Q: What are we starting with, and how does it sit?

A: A 78-residue minibinder and its target, a putative acyl-CoA N-acyltransferase from Vibrio. The binder has no reliable placement on it. Structures and binding outcomes here are all computed estimates, not measurements.

Q: Here is the target: MIETENLTLVPTSKDDLDIYRELLSCSVVTRYLPSGKPYTDEQIHTNIKNRIAHWAKHGFGTFTVLDKAGDGKKLGYVGVEESPAPTIFEIRYAILPETQGRGVAQEAAKACLSFTFEKSKLSKIYGVAVNQNFASIRVLEKLGMQPEPDINFYGFDELVYFFISKH

And the starting binder: MSEQEAKMRVFDMGGGLIYIVLPVKNASEESKKEARKILLRKVYEVLEEKGVEPSEADIKITFLEINGKLYIRAKIRI

Folding the sequences together gives this model.
């Protein structure tokens, strides 16, 4: 569990199905995720199971983001997870569209990065965004991440890559 | 199961996108051929589990070098 100025971050649990359905069944949210398509309900359940397992394996993973002011209202998720590019870990997040522009993604991601560097042996964490997802790119830049132009981990030309090193 | 095969990772990204990744022992053509064989066996196994014929899937196989280590990866779109 992580506490920030405005947020509480808790590890992914079985009780998060409601927020995952809201985020991952929505084409507006999923169009910029690796799949590019909304998740089915079965895929959402599998996604939650995998995130719980990642926590068990690594001692870090994906958090559910709670609003301190909203009686613990779920706002989305943020986490650092294994990439299909071996040895590479990347930060991933999705925040409800109605909360965008409030700095939730930046605040949550900053806390998640600090936690992950402290709890792991990682020296570097990556961020990946579709080149047209200007909001996500802005968040990555505000986190202090630097461009990594010479890689293409996923094999998609529309992706841009960033990284941040542990001090 | 070989030590190499035990290091295989499967990533189901949702929306019908799947990656399968396997380390390659070295850059020799023999090692690459063996790794490709092992990877393809797993690709067909995953497709069978999902009830998908290989002709119905887009399968792209690529060699990757990361931190001086060689890998082979399948990118599968169903």

Judge the first step, F11Y, G15E and R73Q: does predicted binding drop?

A: Yes, it drops. These changes, on strand 1, a loop and strand 4, leave the binder unplaced, so no contacts explain the loss.

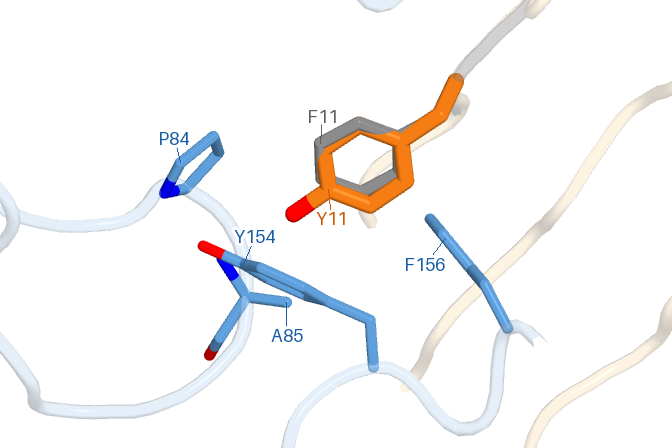
F11Y overlaid near target Pro84, Ala85, Tyr154 and Phe156, with old side chains gray, new ones orange and target residues blue. Only one of the repeated predictions is pictured each time, with dashes for its possible hydrogen bonds; the text follows the consensus of the predictions, so the two can differ.

Q: Is F11Q, L17I, R73E and R77Y a predicted upgrade or downgrade?

A: A downgrade. Two positive charges leave strand 4 and a negative one arrives, but with no dependable pose, the cause is unclear.

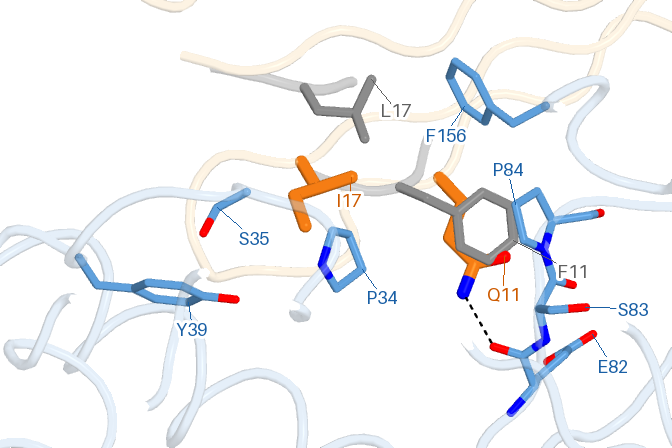
F11Q and L17I near target Pro34, Ser35, Glu82, Pro84 and Phe156.

Q: How does modelled binding shift with R9M, Y19E, Y71E and R73Y?

A: Downward. Two strand tyrosines turn acidic and two arginines go, again without a settled interface to interpret. The start remains the working design.

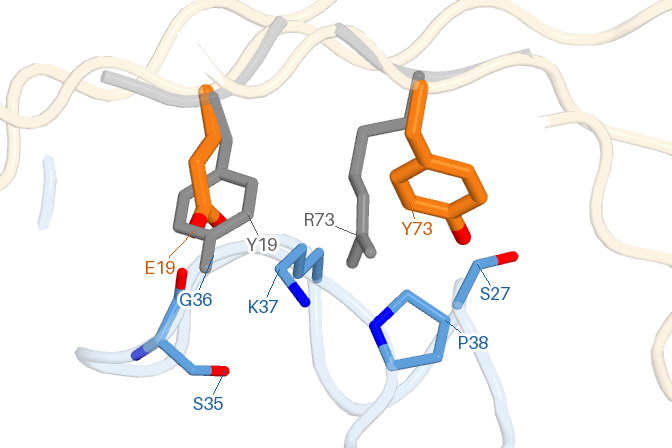
R73Y and Y19E overlaid near target Ser35, Gly36, Lys37 and Pro38.

Q: Would F11Y with I66T be a predicted gain or loss?

A: A gain, and a definite pose emerges. On strand 1, Tyr11 hydrogen-bonds to target Glu82 and rests against Ser83 and Pro84. On strand 3, Thr66 hydrogen-bonds to the backbone of target Pro86. Each adds a hydroxyl that plausibly helps fix the orientation, though neither is tested alone. Both enter the working design.

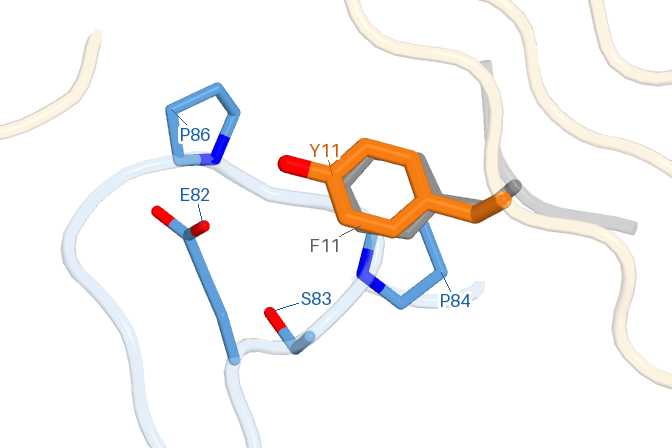
F11Y beside target Glu82, Ser83, Pro84 and Pro86.

Q: Does predicted binding fall with G16D?

A: No, it climbs. The binder's loop glycine only grazes target Gln43, whereas Asp16 lies against target Lys37 and forms a salt bridge. The backbone hydrogen bond to Gln43 passes from binder Gly15 to Gly14, and bonds to target Tyr39 and Ser35 disappear. The charge pairing apparently outweighs those losses, and Asp16 stays.

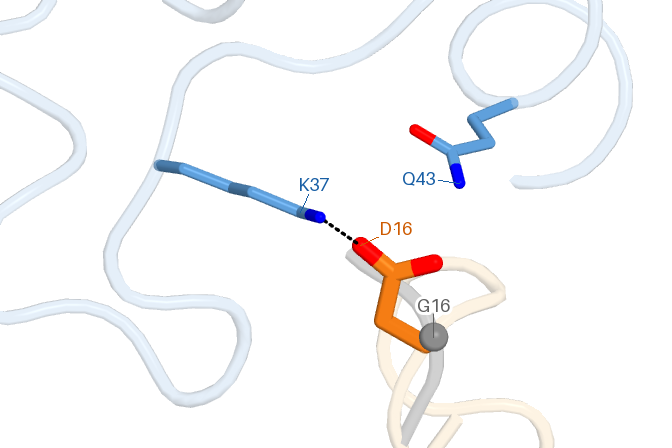
G16D with target Lys37 and Gln43.

Q: Upgrade or downgrade in the predictions for D12G, G14R and K75F?

A: A steep downgrade, with no trustworthy pose. Binder Asp12 only brushes the target, but Gly14 bonds to target Gln43, perhaps leaving little room for arginine. On strand 4, phenylalanine cannot supply Lys75's hydrogen bond to the backbone of target Gly155.

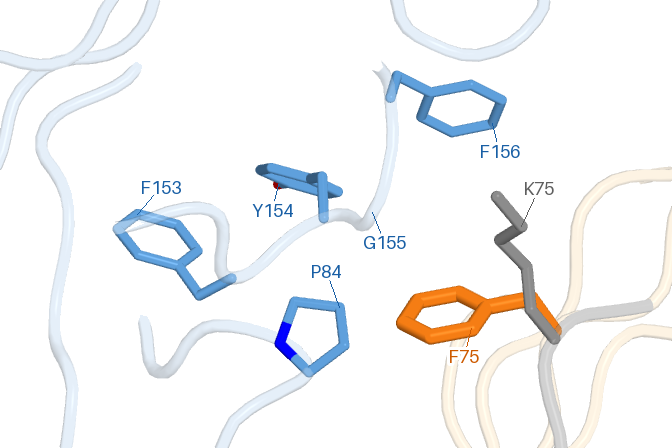
K75F overlaid near target Tyr154, Gly155 and Phe156.

Q: Which way do T66I, K75Y and R77V move expected binding?

A: Sharply down, and the placement becomes uncertain. Isoleucine removes the hydroxyl that bonds to target Pro86. Binder Lys75 and Arg77 both lay long side chains against target Phe156, which a rigid ring and a short valine may not reproduce.

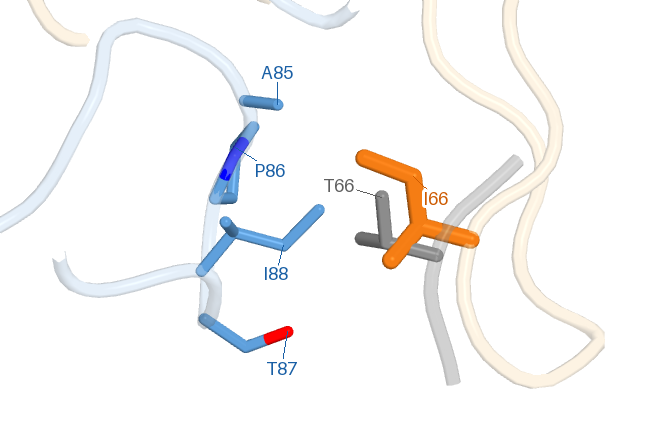
T66I overlaid near target Ala85, Pro86, Thr87 and Ile88.

Q: Are D16Y, N67Y and R73L a modelled gain or loss?

A: A heavy loss, leaving no clear pose. Three polar anchors are replaced together: Asp16's salt bridge to target Lys37, loop Asn67's hydrogen bond to target Thr87, and Arg73's bonds to the target backbone at Pro84 and Phe153. Their shares cannot be separated.

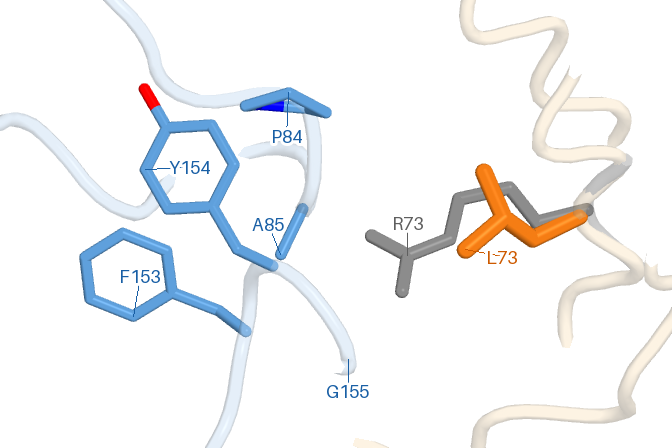
R73L overlaid near target Pro84, Phe153 and Tyr154.

Q: Judge D12Q with V21Y: does computed binding drop?

A: Yes, a long way, and the binder sits differently. Val21, on strand 2, nestles against target Pro86. Tyr21 instead hydrogen-bonds to target Gln146 and Pro147 and touches Pro149, while Gln12 has no lasting contact. The ring may be too bulky for the original spot, and new contacts need not mean a better interface.

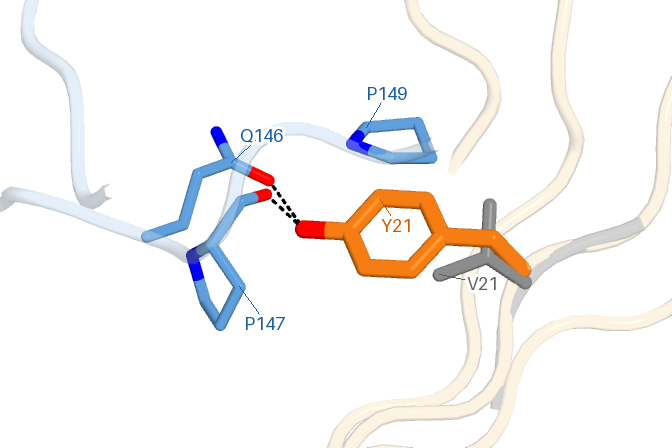
V21Y overlaid near target Gln146, Pro147 and Pro149.

Q: Do D12Q, M13L, L64M and K75Q make a predicted upgrade or downgrade?

A: A major downgrade, without a reliable pose. Binder Met13 fits against target Pro34, Pro84 and Tyr154, and Leu64 against target Ala85. Swapping them keeps both hydrophobic but alters their shapes, while Gln75 loses lysine's charge and reach. Any of these could contribute.

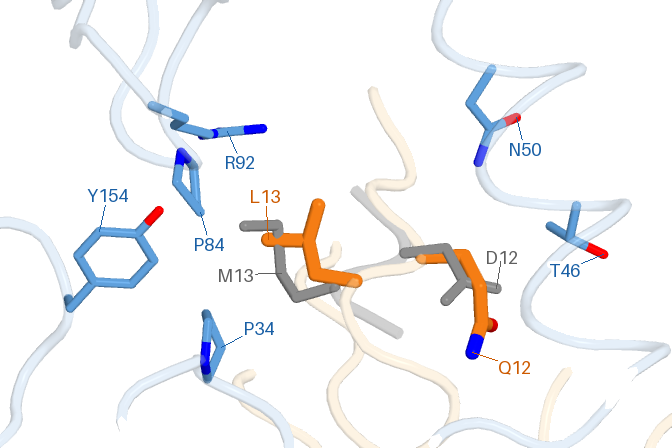
M13L and D12Q overlaid near target Pro34, Thr46, Asn50, Pro84 and Tyr154.

Q: How does predicted binding shift with D12Q, D16E and R73Q?

A: Far downward, with the pose in doubt. Glu16 keeps the charge that suits target Lys37, though at greater length. Shorter, neutral Gln73 may miss the backbone groups that arginine reaches. Still, every variant replacing binder Asp12 also fares badly, so its light contact does not clear it.

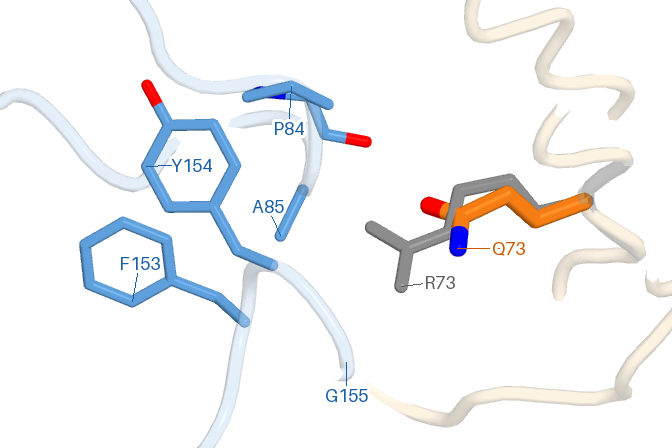
R73Q overlaid near target Pro84, Phe153 and Tyr154.

Q: Would M13K, N67I and Y71L be an expected gain or loss?

A: A large loss, again with no firm placement. Lysine puts a charge where Met13 meets a nonpolar patch, isoleucine cannot make Asn67's bond to target Thr87, and leucine removes the ring that binder Tyr71 sets against target Pro86. The working design still carries just F11Y, I66T and G16D.

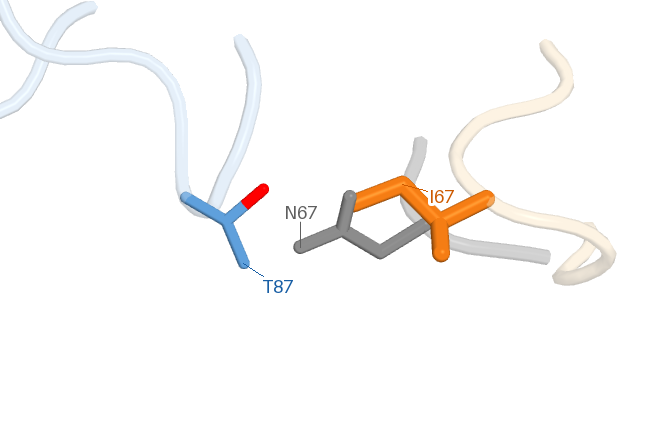
N67I overlaid near target Thr87.

Q: Does modelled binding drop with A6R, G15P and K75R?

A: No, it rises. Where Gly15 only skims target Gln43, Pro15 presses against target Ser35, Lys37 and Tyr39 and takes over Gly14's backbone bond to Gln43. Proline may also stiffen the loop. Arg75 preserves lysine's contacts with target Gly155 and Phe156, and position 6, on helix 1, stays off the interface. The contacts point to proline without proving it, and all three are kept.

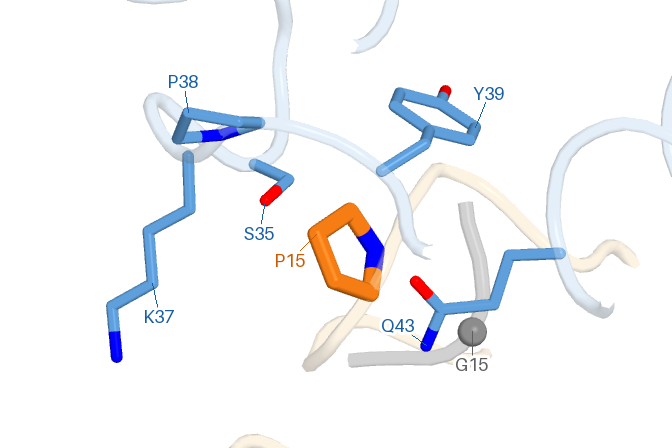
G15P among target Ser35, Lys37, Pro38, Tyr39 and Gln43.

Q: Is R9Q, L22T, S31A and I78M an upgrade or downgrade, as computed?

A: An upgrade. On strand 1, Arg9 forms a salt bridge with target Glu82 but sits near the positive target Lys57. Neutral Gln9 hydrogen-bonds to Glu82, presumably without that repulsion. Binder Pro15 also settles against target Gln43. The other three changes make no steady contact, though indirect effects are possible. All four carry forward.

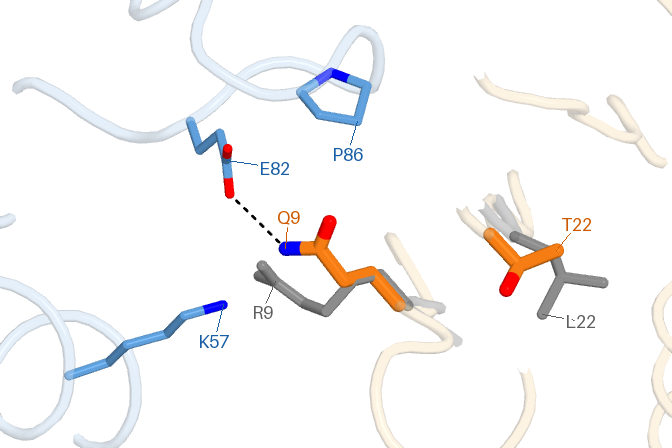
R9Q and L22T with target Lys57, Glu82 and Pro86.

Q: Where does predicted binding go with P15H, L64V, T66S and R73V?

A: Steeply down, and the pose is no longer dependable. Histidine gives up proline's compact fit, and Val64 may fall short of target Ala85. Ser66 keeps a hydroxyl for target Pro86 and Thr87 but may lose the packing against Ile88. Valine cannot make Arg73's hydrogen bonds.

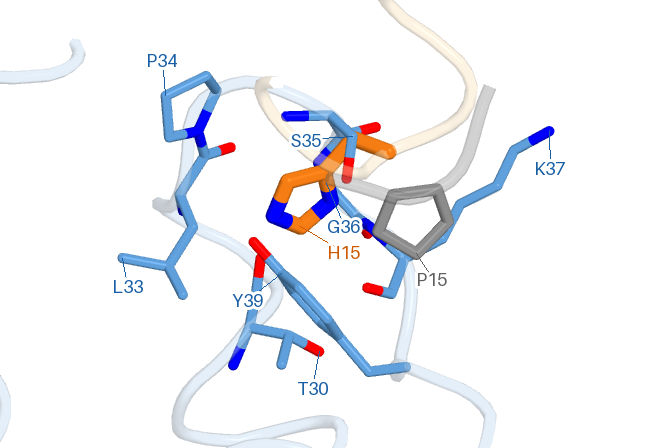
P15H overlaid near target Pro34, Ser35, Lys37 and Tyr39.

Q: Which design is best overall?

A: The working design, with A6R, R9Q, F11Y, G15P, G16D, L22T, S31A, I66T, K75R and I78M. It has a confident interface and is predicted to bind far better than the start.

Its sequence: MSEQERKMQVYDMGPDLIYIVTPVKNASEEAKKEARKILLRKVYEVLEEKGVEPSEADIKITFLETNGKLYIRARIRM

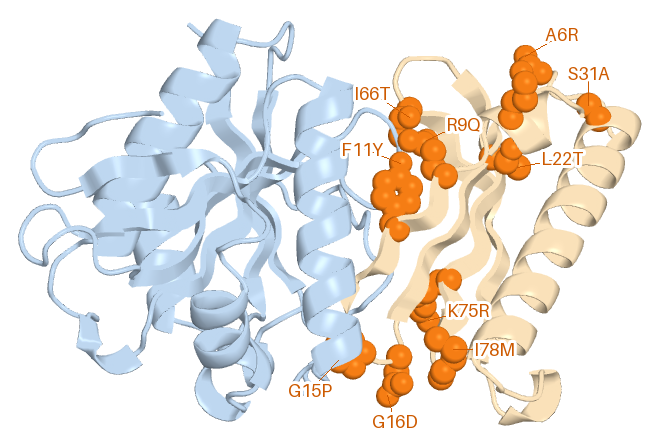
The final complex, target pale blue and binder pale orange, with side chains that differ from the start as orange spheres.

Q: What does this target want from a binder?

A: The predictions favor a sheet that meets the target's loops with nonpolar side chains. Binder Met13, Leu17 and Tyr19 cover the patch of target Pro34, Pro84, Tyr154 and Phe156, while Val21, Leu64 and Tyr71 meet target Ala85 and Pro86.

Polar groups hold that surface in place: Gln9 and Tyr11 for target Glu82, Thr66 and Asn67 for target Pro86 and Thr87, and Asp16, next to a compact Pro15, for target Lys37. Long, basic side chains suit strand 4, where Arg73 and Arg75 bond to the target backbone and Arg75 and Arg77 lean on target Phe156.

The predictions argue against bulk at binder position 21, charge at 13, positive charge near target Lys57, and replacing Asp12 or Arg73. Those warnings are tentative, since each comes from changes made in combination.